Substitutions in an antibody Fv against a DUF4911 domain-containing protein

The target, a DUF4911 domain-containing protein from Syntrophomonadaceae: MINITGEIYVKINPQNIDILTKFIEAYDNLGIVSTVDRSCGLVVIRGTVDTYPELMDILKNLPFEVEFQ

The starting Fv, numbered sequentially along each chain: VH: QVQLQQSGAELVKPGASVKLSCKASGYTSTSYIFHWVKQRPGQGLEWIGEIYLFNGNANYNQIFEGKATLTVDKSSTTAYLQLSSLTSEDSAVYYCARSPSNSNYMEYWGQGTSVTVSS VL: DIVMTQSPSSLTVTAGEKVTMTCKSSQSLLNKYTGLNQLTWYQQIPGQPPKLLIYWASTRASGVPDRFTGSGSGTDFTLTISSVQAEDLAVYYCQNTLLTTYTFGVGTKLELK

In silico complex, binder last:
């Protein structure tokens, strides 16, 4: 029951923020990406309890490193 | 260097429970995913499940639901596998492994823990 | 669950020979976001834990000799050892690393004459 807010914070290389946003937001109603600090690559992905498993599947299958916060 | 150190061999009776540990060292991130894998003597590998260090969420192979429980201690970077209601079918070597945050392949493996269930 | 079928179950060869083994998945292992096939190969030398050999179907893990080559896509994958060495005696496992449950094949045992 950790992270029940539906928010996933990650740090990535800033150059990958736009493509991450594209991957997440390409699917209807999975979640929305907001940049918290572009200079260090901190973003938040806001989904729901129902979309969290699919969001995690996307995040753990990317061609670049993702540091979960 | 990343190392996964597993707890020592267990000799247990049928019907009991056992809790195995896997401590990661040489490690600076909380983003790792721990996996547990079962190998019976002379047999292949069976994926038990995974657990995310950062939030403690676990996913299981359905054949281990009710048998296996995965937990983590984030502060000590230790993953645990608890096996309940032990039978002779649970006698095996249990490996922990770790995948990177952006993939599911098991990059680092522990040395394995032997569990023997005998009456 | 994705079923992973490996063949042959065992191989006996002479050192220096080329060896090929196959792995078939019941579903495509192509990651539609990255274009990478998420099929992983492991080597398990007797008495040791498994060791990562190849990931993303064809990428060698660090320290793996270039005589090991992974290939294939979708549902059909191949591991090739171009010139088998004595230290390559092991069981080789493929694994679905795209979707849970991350099932393993039953393994191919490599033996030397």
């Amino acid at each position: 029951m950790i992270n029940i807010t539906g928010e996933i914070y990650v740090k990535i290389n800033p150059q990958n923020i736009d493509i991450l946003t594209k991957f997440i937001e390409a699917y209807d109603n999975l979640g929305i990406v907001s940049t918290v600090d572009r200079s260090c690559g901190l973003v938040v992905i806001r989904g729901t309890v129902d979309t969290y498993p699919e969001l995690m599947d996307i995040l753990k299958n990317l061609p670049f490193e993702v540091e979960f916060q | 260097q990343v190392q996964l150190q597993q707890s020592g061999a267990e000799l247990v009776k049928p019907g009991a429970s056992v809790k195995l540990s896997c401590k990661a060292s040489g490690y600076t991130s909380t983003s790792y995913i721990f996996h547990w894998v079962k190998q019976r003597p002379g047999q292949g590998l069976e994926w038990i499940g995974e657990i995310y260090l950062f939030n403690g969420n676990a996913n299981y192979n359905q054949i281990f639901e009710g048998k296996a429980t995965l937990t983590v201690d984030k502060s000590s970077t230790t993953a645990y596998l608890q096996l309940s209601s032990l039978t002779s079918e649970d006698s095996a070597v249990y490996y922990c492994a770790r995948s990177p945050s952006n993939s599911n392949y098991m990059e680092y493996w522990g040395q394995g823990t032997s569990v023997t269930v005998s009456s | 669950d994705i079923v992973m079928t490996q063949s042959p179950s065992s191989l006996t060869v002479t050192a220096g020979e080329k060896v090929t083994m196959t792995c078939k998945s019941s579903q495509s292992l192509l990651n539609k976001y990255t274009g990478l096939n998420q099929l992983t190969w492991y080597q398990q030398i007797p008495g040791q834990p498994p060791k990562l050999l190849i990931y993303w179907a064809s990428t060698r893990a660090s320290g793996v000799p270039d005589r090991f080559t992974g290939s294939g896509s979708g549902t059909d994958f191949t591991l090739t050892i171009s010139s088998v060495q004595a230290e390559d005696l092991a069981v080789y496992y493929c694994q679905n690393t795209l979707l849970t449950t991350y099932t393993f094949g039953v393994g191919t045992k490599l033996e030397l004459k």

All structures and binding effects here were predicted rather than measured, and they could be mistaken.

1. With H:Y52F and H:S101P, the binder was predicted to bind about as strongly as the starting design, which remained the incumbent. (H: and L: mark the binder's heavy and light chains; unprefixed residues are the target's.) H:Tyr52 had hydrogen-bonded to Lys60, and H:Ser101 to the Val66 backbone. The mutant could not be placed reliably, but both hydroxyls were gone, suggesting that neither was essential.

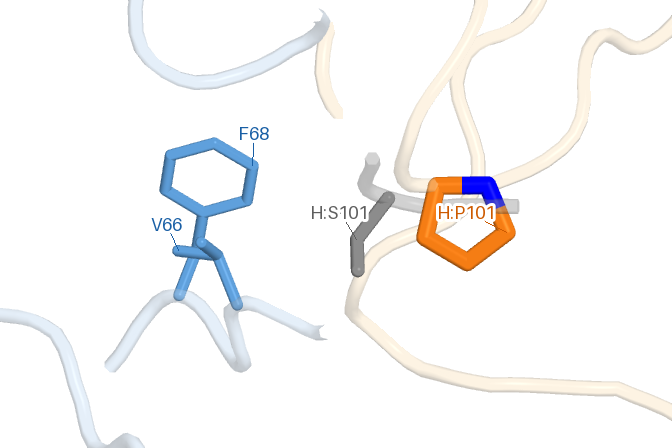
H:S101P beside Val66 and Phe68, with the old side chain gray, the new one orange and target residues blue. These views use one predicted model apiece and draw its polar contacts as dashes; the text goes by what most predictions agree on, which may be fewer bonds.

2. H:F54Y with H:N102D was likely detrimental to binding relative to the incumbent. H:Phe54 had rested against Met56 and Phe68, while H:Asn102 hydrogen-bonded to the backbone of Leu62 and Phe64. The new pose was uncertain, but aspartate cannot donate such bonds and would bring negative charge near Glu65.

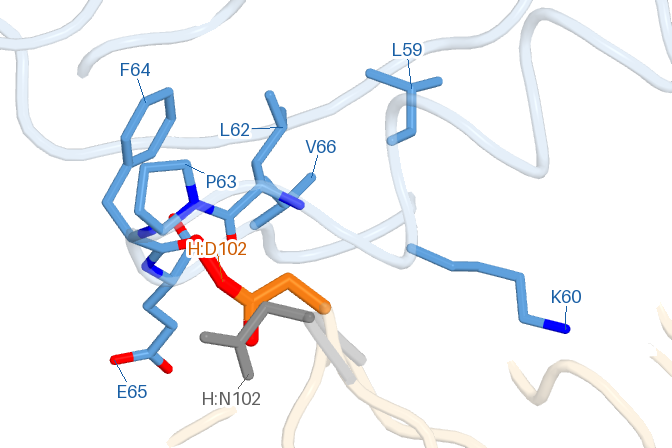
H:N102D beside Leu62, Phe64 and Glu65.

3. The affinity of the H:S101T, L:Y102G mutant was estimated to be close to the incumbent's, and it was not adopted. No dependable pose emerged. Threonine retains a hydroxyl that might still reach Val66, whereas glycine cannot reproduce the bond from L:Tyr102 to Lys60, which therefore seemed dispensable here.

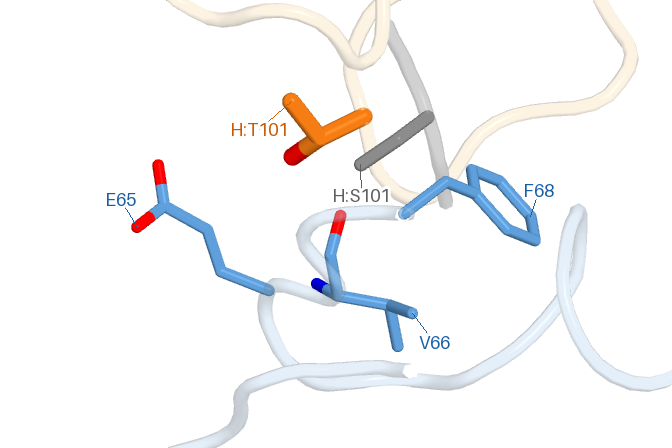
H:S101T beside Glu65, Val66 and Phe68.

4. For H:Y52K with H:N102D, the predicted binding outlook was negative. The pose was unresolved, though lysine would put a positive charge near Lys60. Aspartate at H:102 had now appeared in both unfavorable mutants, making it a suspect without isolating it.

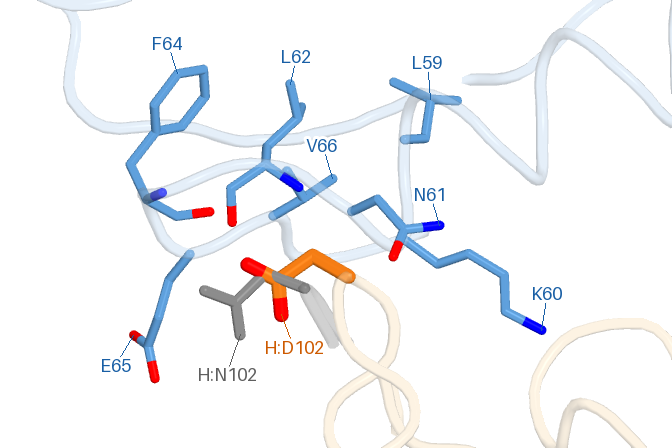
H:N102D laid onto the earlier pose, near Leu62, Phe64 and Glu65.

5. Upon H:S31T, H:N55Q and L:N31S, the complex was predicted to form less readily. The original residues had hydrogen-bonded to the Phe68 backbone, Tyr52 and the Asn61 backbone, respectively. Such bonds depend on reach and angle, so even conservative substitutions may disturb them, but no trustworthy pose showed whether these did.

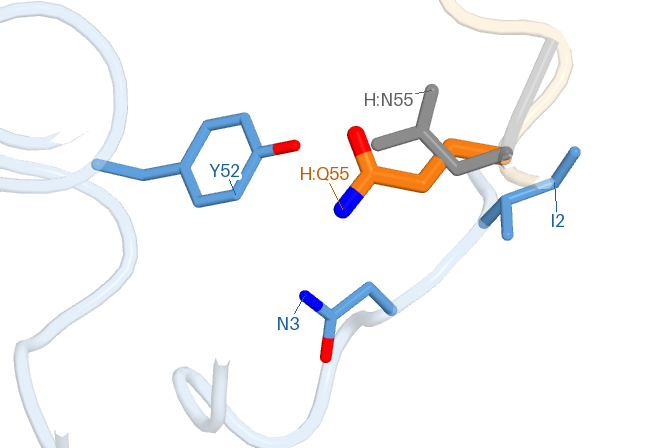
H:N55Q laid onto the earlier pose, near Ile2, Asn3 and Tyr52.

6. Adding H:Y105R and L:W56L was expected to make binding tighter, and this mutant became the incumbent. Neither position touched the target consistently before or after, and H:Asn104 lost its bond to Lys60. The contacts did not explain the gain; an indirect effect on loop shape was one possibility.

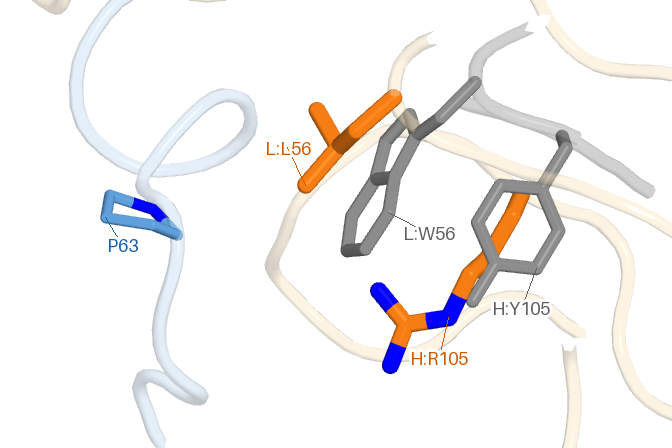
L:W56L and H:Y105R, shown with Pro63.

7. With L:T34L and L:Q38N, the binder was predicted to bind less strongly than the incumbent. L:Thr34 had lain against Phe23, and L:Gln38 had hydrogen-bonded to Asn61. The new contacts could not be established, but leucine might have crowded Phe23, or the shorter asparagine fallen short of Asn61.

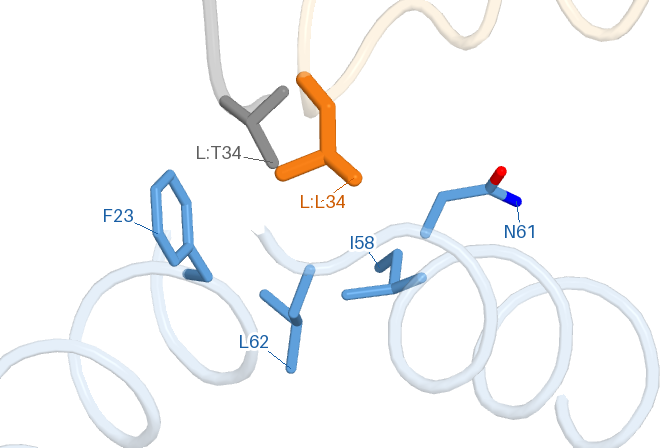
L:T34L beside Phe23, Ile58, Asn61 and Leu62.

8. Together, H:S31Y, H:F54W and L:Y102S were likely very detrimental to binding. H:Ser31 and H:Phe54 had both touched Phe68, so larger rings could have competed for space, although the pose was too uncertain to tell. Losing L:Tyr102 had been tolerated in mutant 3, which cast more suspicion on the heavy-chain substitutions.

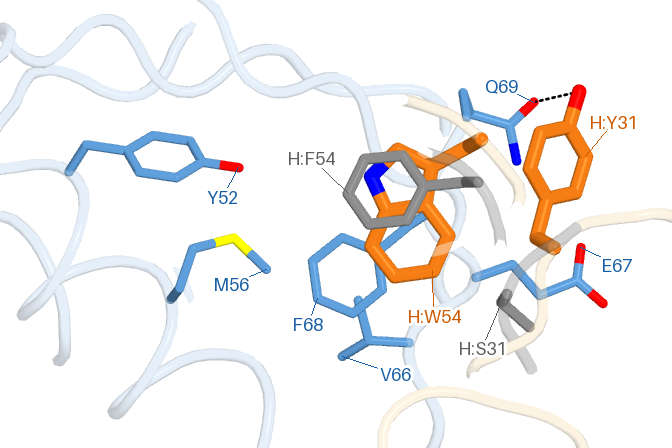
H:S31Y and H:F54W near Met56, Glu67 and Phe68.

9. The affinity of the H:N104H, L:L56K mutant was estimated to be far below the incumbent's. H:Asn104 had hydrogen-bonded to Asn61, while L:Leu56 had no persistent contact. With no reliable pose, a poorly fitting histidine ring and an unwelcome lysine charge both remained possible causes.

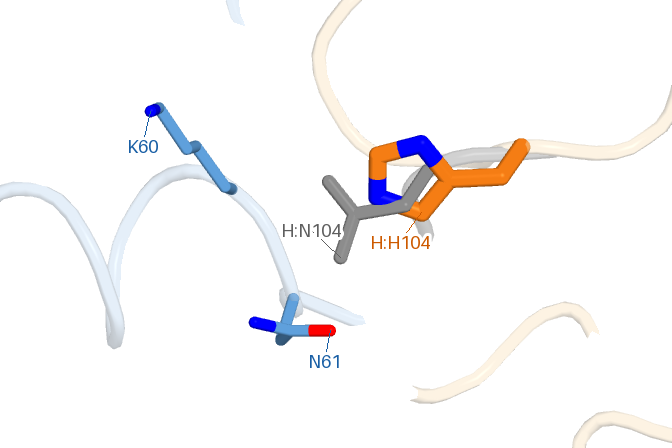
H:N104H beside Lys60 and Asn61.

10. For H:I33L with H:F54L, the predicted outlook was unfavorable. H:Ile33 had only grazed Lys60, whereas H:Phe54 had lain against Met56 and Phe68. The mutant's placement was unclear, but leucine lacks the flat aromatic face that plausibly suited this nonpolar patch.

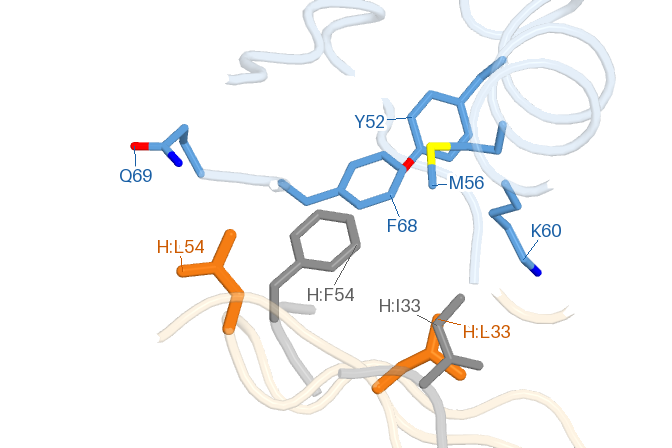
H:F54L and H:I33L near Met56, Lys60 and Phe68.

11. Upon H:Y52L, H:S103N and L:Y33N, the complex was predicted to form more readily, and this mutant became the incumbent. H:Leu52 gave up tyrosine's bond to Lys60 and only brushed Met56. H:Asn103 kept a backbone-to-backbone bond with Lys60, which needs no particular side chain. L:Tyr33 had contacted Tyr27 and Ile58 and bonded to Glu54; L:Asn33 instead met Phe23 and hydrogen-bonded to Tyr27. A compact amide may have suited that site, though the credit could not be divided.

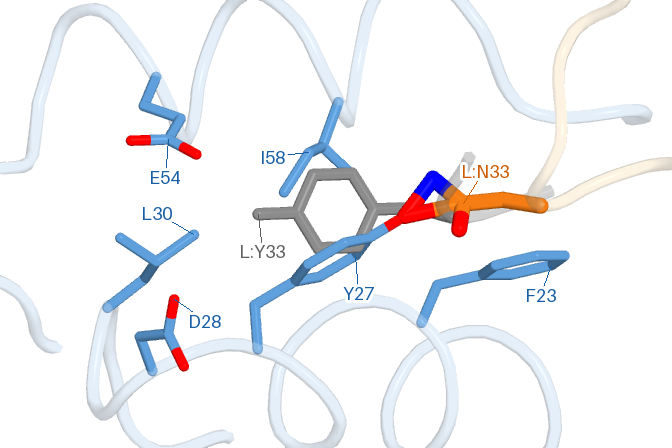
L:Y33N among Phe23, Tyr27, Glu54 and Ile58.

12. Adding H:E50T and L:N33G was expected to weaken binding. H:Thr50, short and uncharged, lost glutamate's salt bridge with Lys60. L:Gly33 lost the bond to Tyr27 and scarcely reached Phe23. Either loss could have accounted for the decline.

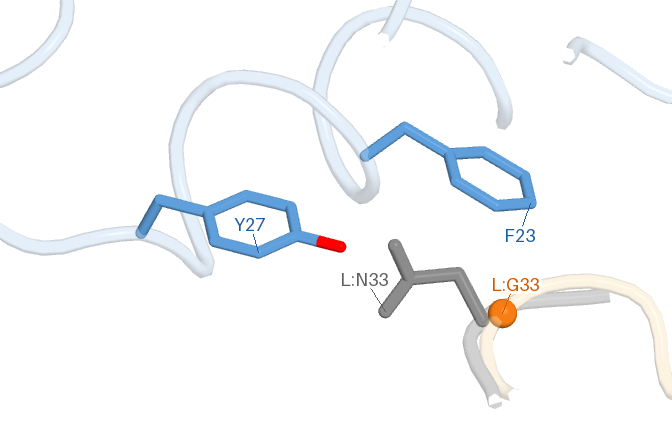
L:N33G beside Phe23 and Tyr27.

13. With H:N102Q and L:T97H, the binder was predicted to bind far less strongly. H:Gln102 kept the bonds to the Leu62 and Phe64 backbone and also reached that of Leu59, while L:His97 turned a faint contact with Asn61 into a hydrogen bond. Although H:Pro100 lost contact with Glu65, the interface looked richer overall, so the contacts did not explain the drop.

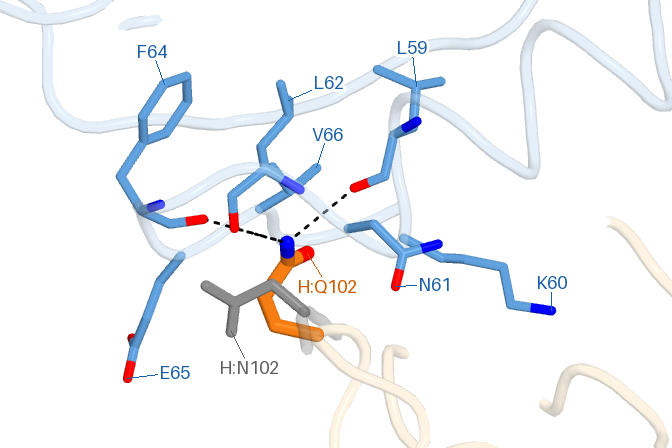
H:N102Q among Leu59, Leu62, Phe64 and Val66.

14. H:S31D with H:L52I was likely detrimental to binding. H:Ser31 had hydrogen-bonded to the backbone of Val66 and Phe68, but aspartate made no lasting contact, perhaps because this stretch is already acidic. H:Ile52 brushed Met56 just as leucine had, so the lost serine bonds were the likelier cause.

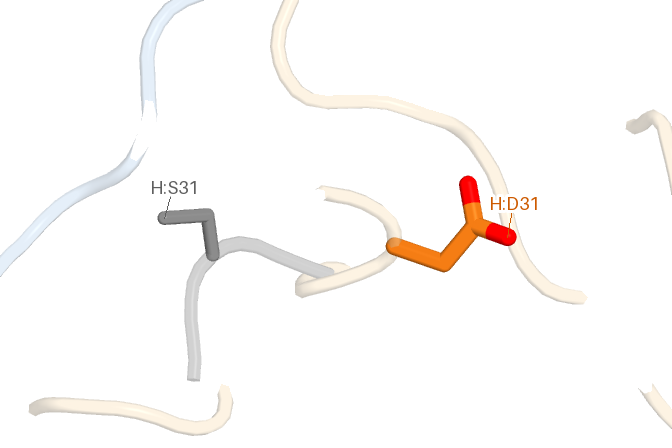
H:S31D, with the old binder laid onto the new pose and no target residue close enough to draw.

15. The affinity of the L:N31Q, L:L36Y mutant was estimated to exceed the incumbent's, and it took over. L:Leu36 had hardly reached Pro63, whereas tyrosine lay against both Pro63 and Phe23, good partners for an aromatic ring. L:Gln31 exchanged a bond to the Asn61 backbone for contact with Ile58. The pose also shifted: H:Asn102 lost its bond to Leu62 but gained a backbone bond with Val66, and H:Asn104 gained one with Lys60.

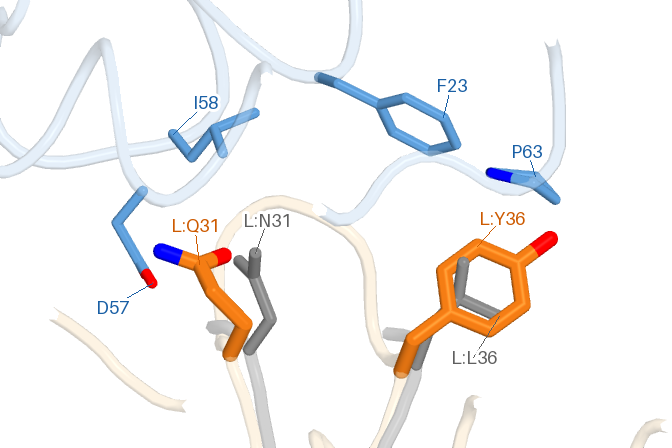
L:N31Q and L:L36Y near Phe23, Ile58 and Pro63, with the old binder laid onto the new pose.

16. For H:T30N with L:Q31N, the predicted outlook was positive, and this mutant became the incumbent. H:Asn30 lost threonine's marginal contact with Glu67, and the restored L:Asn31 merely skimmed Asp57 and Ile58. These contacts did not explain the gain, but the reversion suggested that L:Tyr36 had been the useful part of mutant 15.

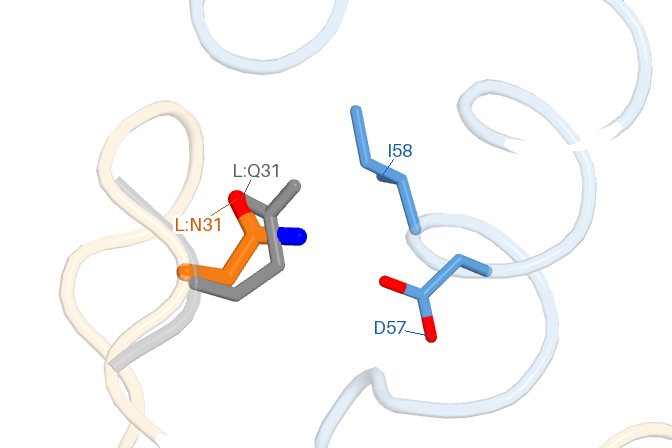
L:Q31N beside Asp57 and Ile58.

17. Upon H:N102W and L:L99Y, the complex was predicted to form much less readily. H:Asn102 had bonded to the backbone of Leu59 and Val66; tryptophan lost those bonds and lay against Pro63, Phe64 and Glu65. L:Tyr99 lost leucine's contact and backbone bond with Asp57. The pose moved, separating L:Lys32 from Tyr27, perhaps because the bulky rings did not fit.

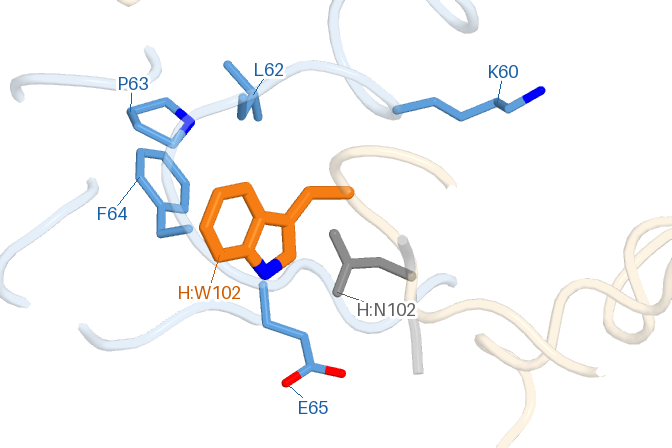
H:N102W near Pro63, Phe64 and Glu65, with the old binder laid onto the new pose.

18. Adding H:S31T, H:N55G and L:Y36D was expected to make binding far weaker. In a different pose, H:Thr31 touched Ile8, Met56 and Phe68 without serine's bond to the Phe68 backbone. H:Gly55 traded a slight contact with Tyr52 for one with Pro53. L:Asp36 lost both Phe23 and Pro63, plausibly because a carboxylate suits that nonpolar surface poorly.

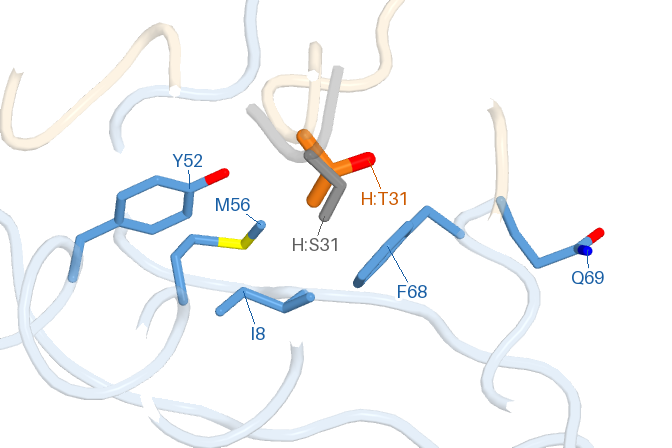
H:S31T near Ile8, Met56 and Phe68, with the old binder laid onto the new pose.

Mutant 16 was the best design overall, predicted to bind far better than the start and with a confidently modelled interface. It carried H:T30N, H:Y52L, H:S103N, H:Y105R, L:Y33N, L:L36Y and L:W56L.

Its sequence: VH: QVQLQQSGAELVKPGASVKLSCKASGYTSNSYIFHWVKQRPGQGLEWIGEILLFNGNANYNQIFEGKATLTVDKSSTTAYLQLSSLTSEDSAVYYCARSPSNNNRMEYWGQGTSVTVSS VL: DIVMTQSPSSLTVTAGEKVTMTCKSSQSLLNKNTGYNQLTWYQQIPGQPPKLLIYLASTRASGVPDRFTGSGSGTDFTLTISSVQAEDLAVYYCQNTLLTTYTFGVGTKLELK

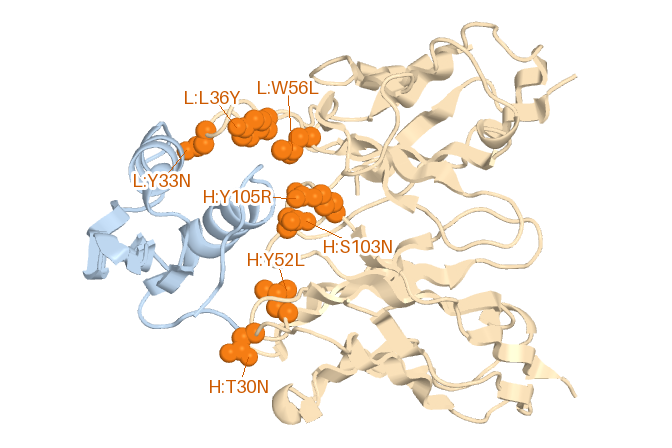
The final complex, with the target pale blue, the binder pale orange and side chains that differ from the start as orange spheres.

The predictions favored small polar residues against the target's exposed backbone: H:Ser31 for Phe68, H:Asn102 for Leu59 and Val66, and L:Asn33 for Phe23 and Tyr27. They favored nonpolar residues on the rings, with H:Phe54 against Phe68, L:Tyr36 against Phe23 and Pro63, and L:Leu56 also reaching Pro63. H:Glu50 and L:Lys32 supplied opposite charges for Lys60 and Asp28, while H:Asn104, L:Gln38, L:Thr97 and L:Leu99 held Asp57, Lys60 and Asn61, largely through hydrogen bonds.

H:Ser101 and the hydroxyl of H:Tyr52 appeared negotiable. By contrast, every mutant that replaced H:Ser31, H:Phe54 or H:Asn102 was predicted to bind worse, though none changed one of them alone. The predictions argued for keeping those residues, avoiding extra bulk at them, and avoiding acidic side chains at H:31, H:102 and L:36.